Student: A glutamate juts from a loop of the target, a 3'-5' exonuclease from Bacillales, and all three heavy-chain CDRs of an antibody Fv gather around it.

The target is: MKIFNGKVVCPRCDGNGLVYKSKITNLDLIIYICDECEACWKDEKIRLENFQDLTTFLESKGLTYKDAQIHDLGYEWKS

The starting Fv is: VH: QITLKESGPTLVKPTQTLTLTCTVSGFSLTKYSVHWIRQPPGKALEWLGVIKYSGRAYYNAAFMSRLTITKDNSKNQVVLTMNNMDPVDTATYYCARYPGLIRGLDYWGQGTLVTVSS VL: DIQMTQSPSSLSASVGDRVTITCKASQDIGRQVAWYQQKPGKAPKLLIYDASNRDTGVPDRFSGSGYGTDFTFTISSLQPEDIATYFCQQHFFRRSTFGQGTKLEIK

Backbone model:
Amino acid sequence: MKIFNGKVVCPRCDGNGLVYKSKITNLDLIIYICDECEACWKDEKIRLENFQDLTTFLESKGLTYKDAQIHDLGYEWKS
Amino acid sequence: QITLKESGPTLVKPTQTLTLTCTVSGFSLTKYSVHWIRQPPGKALEWLGVIKYSGRAYYNAAFMSRLTITKDNSKNQVVLTMNNMDPVDTATYYCARYPGLIRGLDYWGQGTLVTVSS
Amino acid sequence: DIQMTQSPSSLSASVGDRVTITCKASQDIGRQVAWYQQKPGKAPKLLIYDASNRDTGVPDRFSGSGYGTDFTFTISSLQPEDIATYFCQQHFFRRSTFGQGTKLEIK
Repeated sequence: MKIFNGKVVCPRCDGNGLVYKSKITNLDLIIYICDECEACWKDEKIRLENFQDLTTFLESKGLTYKDAQIHDLGYEWKS
Repeated sequence: QITLKESGPTLVKPTQTLTLTCTVSGFSLTKYSVHWIRQPPGKALEWLGVIKYSGRAYYNAAFMSRLTITKDNSKNQVVLTMNNMDPVDTATYYCARYPGLIRGLDYWGQGTLVTVSS
Repeated sequence: DIQMTQSPSSLSASVGDRVTITCKASQDIGRQVAWYQQKPGKAPKLLIYDASNRDTGVPDRFSGSGYGTDFTFTISSLQPEDIATYFCQQHFFRRSTFGQGTKLEIK
């Protein structure tokens, strides 16, 4: 897991994006999202082999991107 | 050489649709996001929106009902479309590159003045 | 919807003066602030990113600091070529906003 200035670097987008923590409030669920390619992870294990696309993940929960209530929790979530 | 250049009409009548094209060179739209910003004469910068290199766009809430940003990666073009133009939309329109990693907008086009008048 | 309140709106100072411009965010945005210089008739130029990092080729007299909601941009010794309007920008939560700008003049 690569870190840049205290922030987690997205492994999918060739180091161009940073992974921020979010809460999908209408699912009461924490998700981690790349700010550039929108790869997402269901936990803090940010690895190339275990991402989903945000749209695909939301669809699996019966939501569109428009319907999701995504609350951003910031980039400095890794301790 | 990294460049961005805005092109399109300089005069638009009220209610018409504005279409501006940002042509980029020296970098790939598959790896960099592009932002649109406008500036009314003598006034502050106003962020309009972004198209991420993934192809998803995000908009300033004040404009999202009439604003669309799209791109064609193979043509190195980003397109801004703004419906229902009004004289208050008279401004210089800029496109700018975002290199990721929270590095700000490092390269800007020279801007194009769009006047909206009857 | 994150507001960036920039102050002052205008400033007059002498060559050699220390100049300070502030931006206040309506919520905690970490270090997600950039500062731009805009000279009349020109596109903005990036000076500072991630609150405190100078962009390539930016003179050492320009600096930035801050974390959370309160951010400061400083010119340590004002030069005649620094006449411009300065803007702060946040770009954290998928959307961005600019501050209202600070017009800097030499008296």

How do they meet?

Tutor: Every structure and outcome here is computed, with nothing measured. Numbering runs sequentially along each chain, not by an antibody scheme. Your glutamate is target Glu36, in an acidic stretch with Asp35 and Glu38. Heavy-chain CDR3 also covers target Phe4 and Leu18, while the light chain faces target Lys7, Asp72 and Tyr75.

Student: In the first round, does heavy-chain Arg103Asp/light-chain Asn53Asp reduce binding?

Tutor: Yes, it reduces predicted binding. The arginine only grazes target Phe4, and the asparagine target Asn5, yet the variant cannot be placed reliably. Extra negative charge may suit this acidic site poorly, though neither substitution can be singled out.

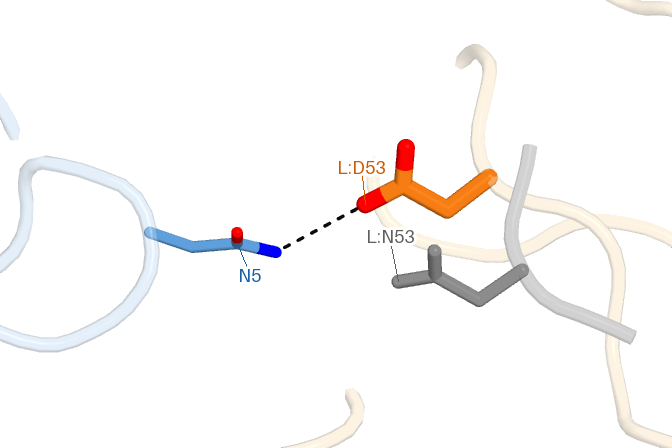
Light-chain Asn53Asp beside target Asn5, with the old side chain gray, the new one orange and target residues blue. Only one of the repeated predictions is pictured each time, with dashes for its possible hydrogen bonds; only those that persist from model to model count as bonds in the text.

Student: Consider heavy-chain Arg103Tyr. Does it raise, lower or preserve binding?

Tutor: It lowers predicted binding, and the pose is again uncertain. Arginine's faint contact with target Phe4 hardly explains that, but both replacements remove a positive charge, which may matter here.

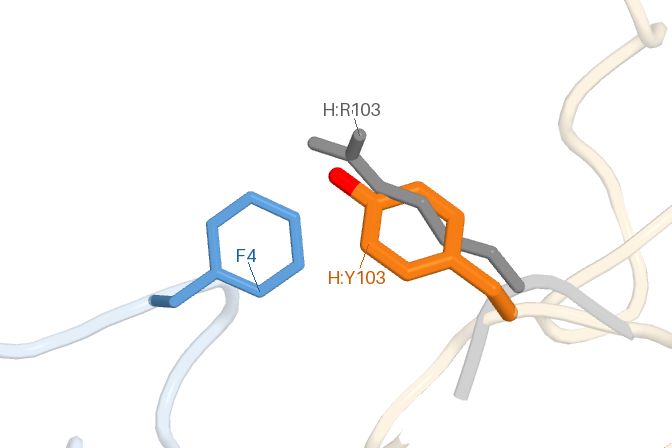
Heavy-chain Arg103Tyr, laid onto the earlier pose, near target Phe4.

Student: Does heavy-chain Leu101Gly make the antibody stickier?

Tutor: No, it is predicted to be less sticky. Leucine rests against target Phe4 and Leu18, whereas glycine yields no dependable pose. Having no side chain may leave that hydrophobic patch uncovered or loosen the antibody's loop.

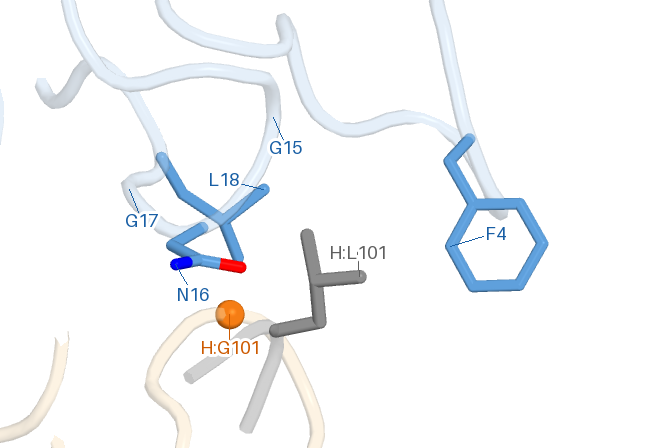
Heavy-chain Leu101Gly near target Phe4 and Leu18.

Student: Tell me plainly whether light-chain Phe93Ala/Arg94Leu helps or harms.

Tutor: It harms predicted binding. Phenylalanine lies against target Asp72, while arginine forms a salt bridge to it and touches target Ile70. With both replaced, the placement is doubtful, and their contributions cannot be separated.

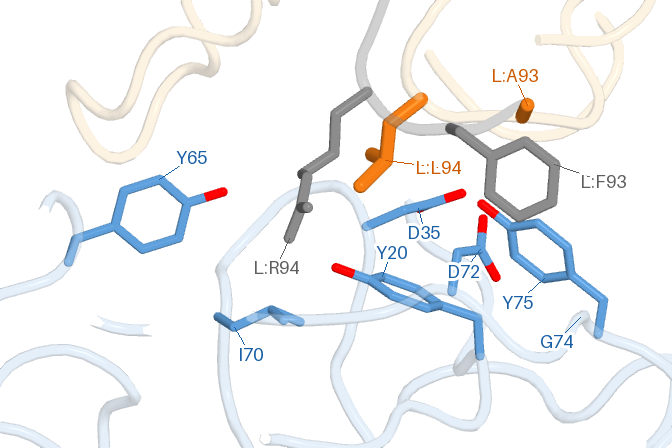
Light-chain Phe93Ala/Arg94Leu near target Tyr20, Ile70 and Asp72.

Student: Does heavy-chain Arg56Ile weaken binding?

Tutor: Yes, in the prediction it does. Arginine packs against target Tyr65, pairs with Glu38 and hydrogen-bonds to Thr55. Isoleucine offers neither charge nor side-chain hydrogen bonds, which probably explains why no convincing pose emerges.

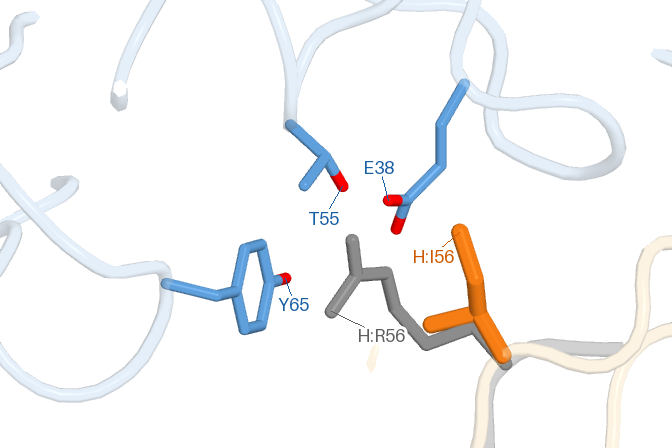
Heavy-chain Arg56Ile with target Glu38, Thr55 and Tyr65.

Student: Take heavy-chain Arg56Gln/light-chain Phe93Ala. Is binding raised, lowered or preserved?

Tutor: Lowered, as modelled, with no trustworthy pose. Glutamine cannot reproduce the salt bridge to target Glu38, and alanine lacks the ring that meets target Asp72. Either loss could matter. The start remains the running best.

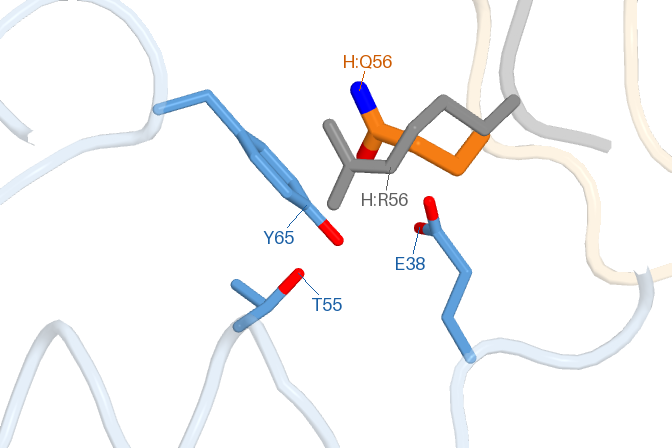
Heavy-chain Arg56Gln with target Glu38, Thr55 and Tyr65.

Student: Does heavy-chain Tyr53Thr make it stickier?

Tutor: Yes, it is predicted to be far stickier, and becomes the running best. Tyrosine leans on target Cys13, Glu36 and Cys37. Threonine still touches Glu36 but hydrogen-bonds to the backbone there and at Cys37, and heavy-chain Ser54 gains a backbone bond to target Glu36. The smaller residue seems to let the two loops fit closely.

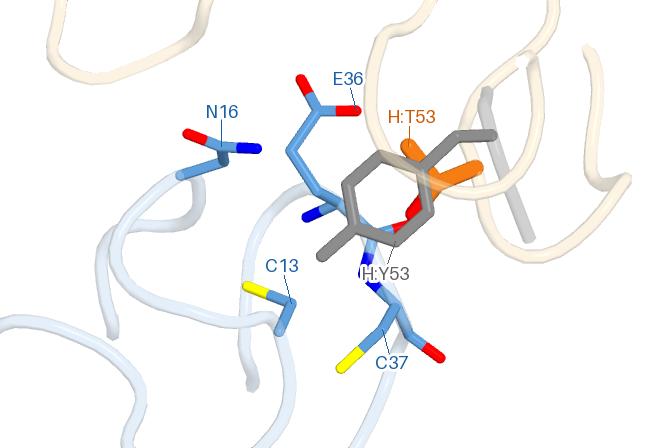
Heavy-chain Tyr53Thr with target Cys13, Glu36 and Cys37.

Student: Plainly, does light-chain Phe93Ser help or harm?

Tutor: It harms predicted binding greatly. The ring now lies against target Tyr20 and Asp72, and serine leaves the pose unresolved. This particular design appears to depend on that packing.

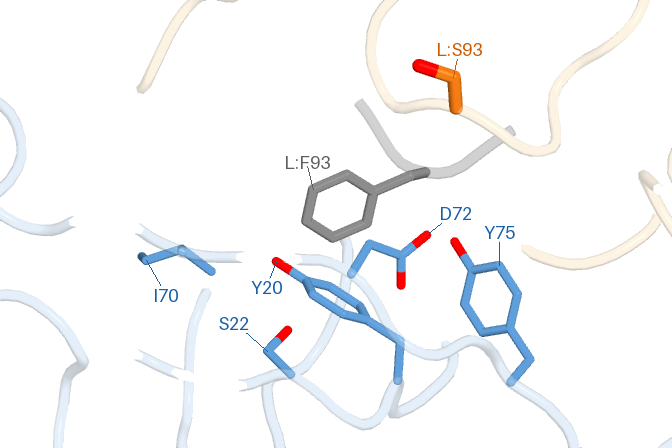
Light-chain Phe93Ser, laid onto the earlier pose, near target Tyr20 and Asp72.

Student: Does heavy-chain Ser33Asn reduce binding?

Tutor: Yes, predicted binding falls sharply. Serine hydrogen-bonds to target Glu36, while the variant has no reliable placement. Asparagine can donate hydrogen bonds too, so its greater size may be the trouble.

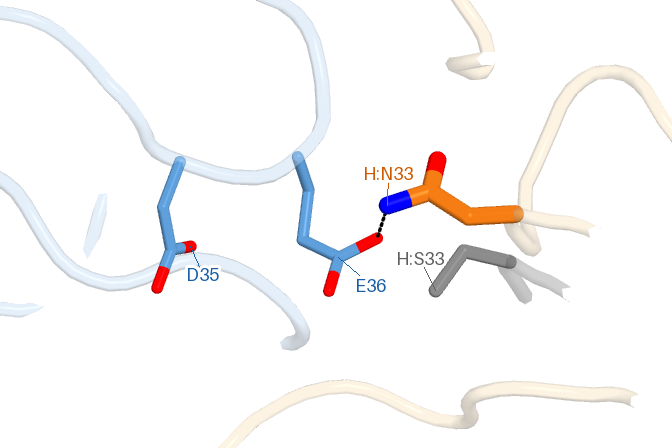
Heavy-chain Ser33Asn with target Asp35 and Glu36.

Student: Consider heavy-chain Ser54Asn. Does binding rise, fall or hold?

Tutor: It falls a long way in the model. Serine bonds to the backbone of target Glu36. Asparagine bonds instead to target Glu38 and the Cys37 backbone, while heavy-chain Thr53 loses its own bond there and its packing against target Glu36. The longer side chain apparently disturbs its neighbour's fit.

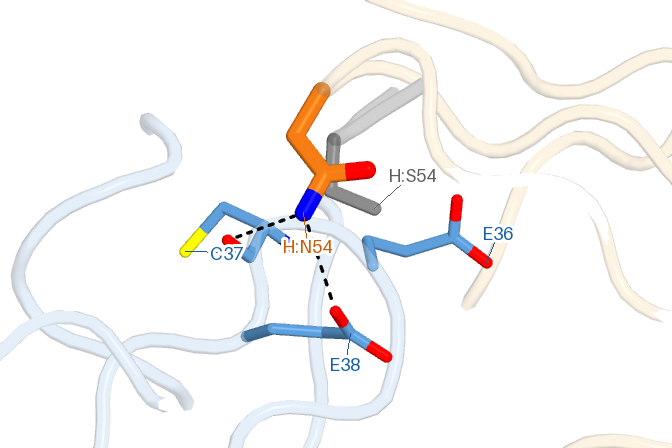
Heavy-chain Ser54Asn with target Glu36, Cys37 and Glu38.

Student: Is the antibody stickier with light-chain Asp50Thr?

Tutor: No, it is expected to be much less sticky. Aspartate hydrogen-bonds to target Asn5, which threonine scarcely reaches, and light-chain Gln32 loses its packing against target Tyr75. Removing a negative charge near target Lys7 may also contribute.

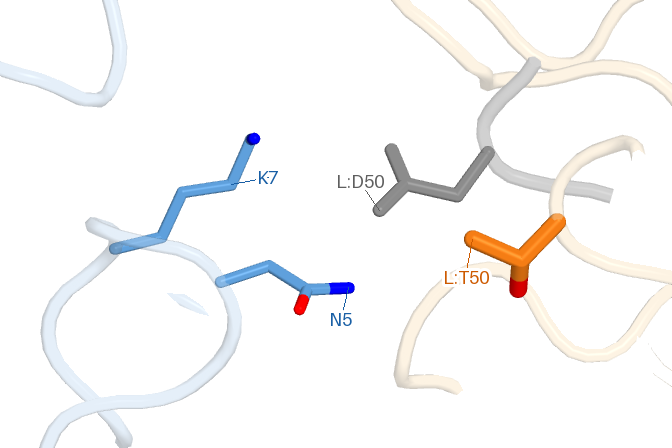
Light-chain Asp50Thr with target Asn5 and Lys7.

Student: Tell me whether light-chain Gln32Glu helps or harms.

Tutor: It helps predicted binding and joins the running best. Glutamine packs against target Tyr75, whereas glutamate only brushes that residue and target Lys7. Heavy-chain Lys52 and Tyr58 also lose hydrogen bonds, so the contacts do not explain the gain. Attraction to target Lys7 is one possibility.

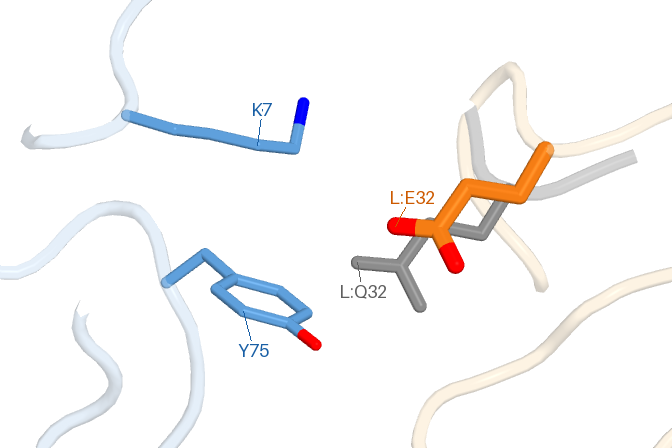
Light-chain Gln32Glu with target Lys7 and Tyr75.

Student: Does heavy-chain Arg56Ile/Leu101Asn reduce binding?

Tutor: Yes, the computed drop is large. Isoleucine keeps contact with target Tyr65 but loses arginine's bonds to Glu38 and Thr55. Asparagine still meets target Phe4, trading leucine's packing against Leu18 for bonds to the Gly15 and Asn16 backbone. Arg56Ile is unfavorable alone in an earlier round, so the asparagine's share is unclear.

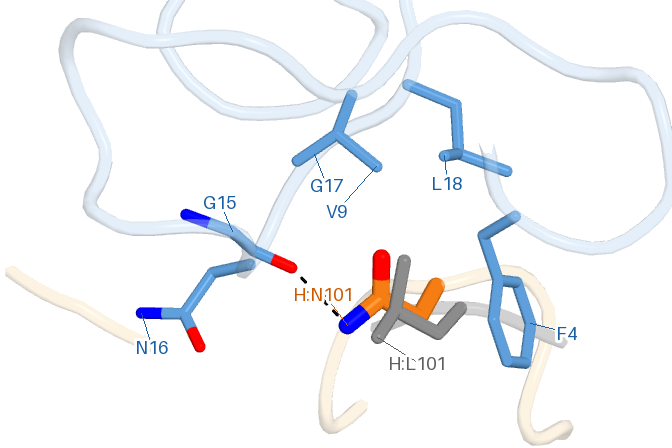
Heavy-chain Leu101Asn with target Phe4, Gly15, Asn16 and Leu18.

Student: Consider light-chain Phe93Ser on the current running best. Does it raise, lower or preserve binding?

Tutor: It lowers predicted binding steeply. The ring touches target Tyr20, Asp72 and Tyr75, while serine makes no lasting contact. Heavy-chain Arg56 and Tyr58 lose hydrogen bonds as well, suggesting that the disturbance spreads in this design.

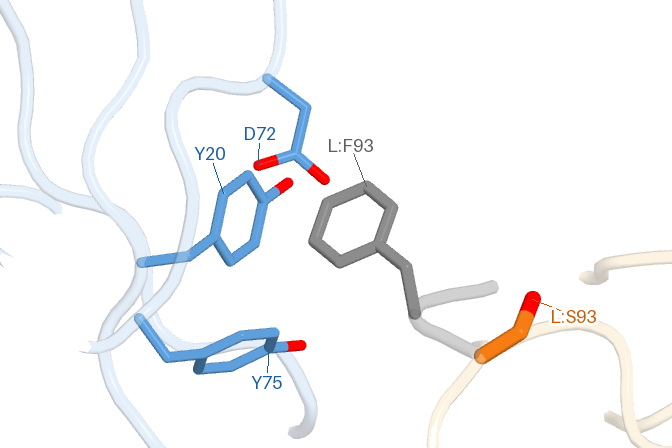
Light-chain Phe93Ser with target Tyr20, Asp72 and Tyr75.

Student: Does heavy-chain Asp106Ala/light-chain Phe93Ser make it stickier?

Tutor: Yes, stickier by prediction, and both enter the running best. Serine gives up the ring's packing and merely skims target Asp72. Heavy-chain position 106 has no stable target contact before or after. Heavy-chain Lys52 shifts from target Glu36 to Asp35, and heavy-chain Ser54 gains a bond to target Glu38.

Only Asp106Ala separates this variant from the previous one, so it accounts for the rescue. It may reshape heavy-chain CDR3 or ease charge repulsion, but the contacts do not settle how.

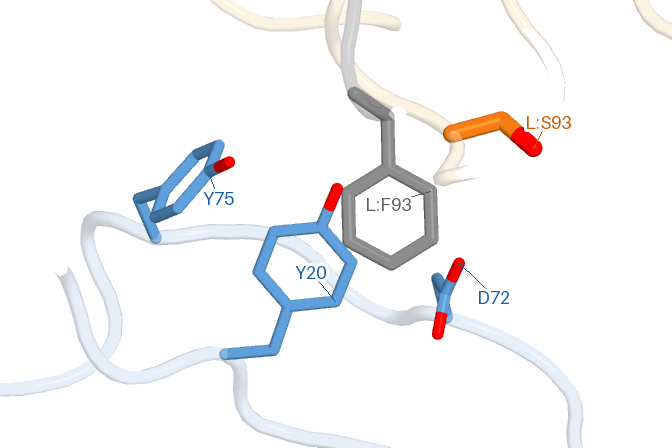
Light-chain Phe93Ser with target Tyr20, Asp72 and Tyr75.

Student: Does light-chain Ser93Tyr help or harm?

Tutor: Neither, really: predicted binding is about the same, and serine stays. Tyrosine turns a glancing contact with target Asp72 into packing against it and Tyr20, but this design seems no longer to need a ring there.

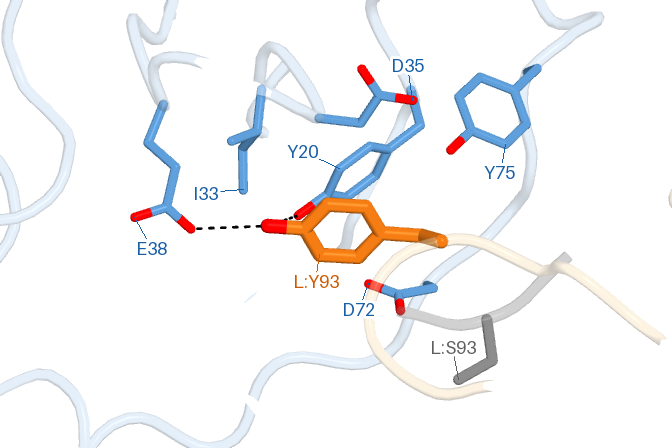
Light-chain Ser93Tyr near target Tyr20 and Asp72.

Student: Does light-chain Asp55Met/His91Tyr reduce binding?

Tutor: No, modelled binding holds, and the running best is unchanged. Neither aspartate nor methionine steadily engages the target. Tyrosine, like histidine, only grazes target Lys7 and Tyr75, adding a faint touch on Tyr20. Light-chain Asp50 gains a bond to target Asn5 without evident benefit.

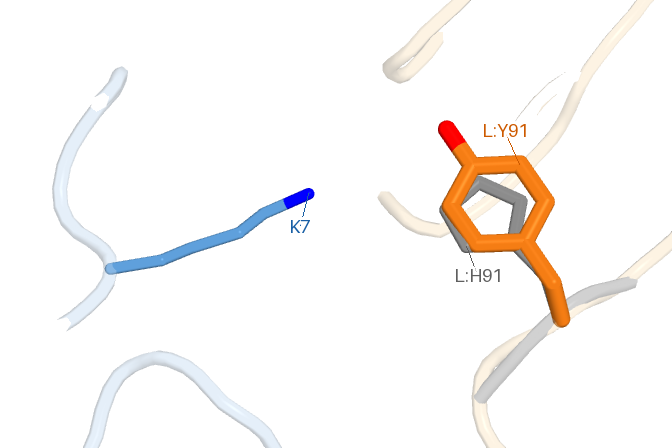
Light-chain His91Tyr near target Lys7.

Student: Consider heavy-chain Leu101Ala/light-chain Arg94His. Does it raise, lower or preserve binding?

Tutor: It preserves predicted binding, but is not carried forward. Of leucine's broad contacts, alanine keeps only target Phe4. Histidine loses arginine's salt bridge to target Asp72, but hydrogen-bonds to Tyr20 and packs against it and Asp35. Gains may offset losses, or both substitutions may be mild.

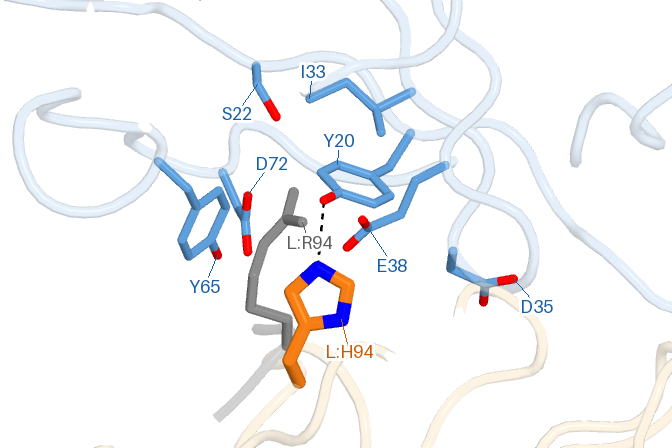
Light-chain Arg94His near target Tyr20, Asp35 and Asp72.

Student: Which design is best overall?

Tutor: The one carrying heavy-chain Tyr53Thr/Asp106Ala and light-chain Gln32Glu/Phe93Ser. It is predicted to bind far better than the start, with a confidently modelled interface.

Its sequence is: VH: QITLKESGPTLVKPTQTLTLTCTVSGFSLTKYSVHWIRQPPGKALEWLGVIKTSGRAYYNAAFMSRLTITKDNSKNQVVLTMNNMDPVDTATYYCARYPGLIRGLAYWGQGTLVTVSS VL: DIQMTQSPSSLSASVGDRVTITCKASQDIGREVAWYQQKPGKAPKLLIYDASNRDTGVPDRFSGSGYGTDFTFTISSLQPEDIATYFCQQHFSRRSTFGQGTKLEIK

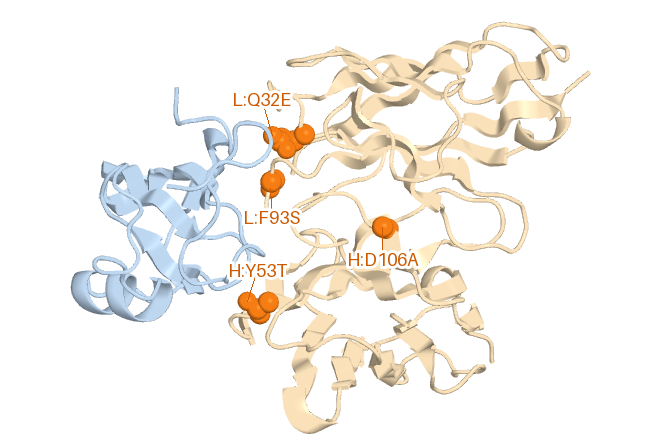
The whole complex, with the target pale blue, the antibody pale orange and side chains that differ from the start as orange spheres.

Student: What does this target want from a binder?

Tutor: The predictions favor small hydroxyl side chains around target Glu36: heavy-chain Ser33, Thr53 and Ser54 hydrogen-bond to that loop, and the larger residues tried fare much worse. They also favor arginines facing the acidic stretch. In the best design, heavy-chain Arg56 pairs with target Glu38, and heavy-chain Arg103 with target Asp35 and Glu36. Near target Lys7 the preferred charge reverses, with light-chain Glu32 and Asp50 forming salt bridges.

Heavy-chain Leu101 covers the patch around target Phe4, and light-chain Arg94 pairs with target Asp72, although alanine and histidine, respectively, are tolerated together. The predictions argue against glycine at heavy-chain 101, against removing the charge at heavy-chain 56 or 103 or light-chain 50, and against losing the ring at light-chain 93 unless heavy-chain Asp106Ala accompanies it.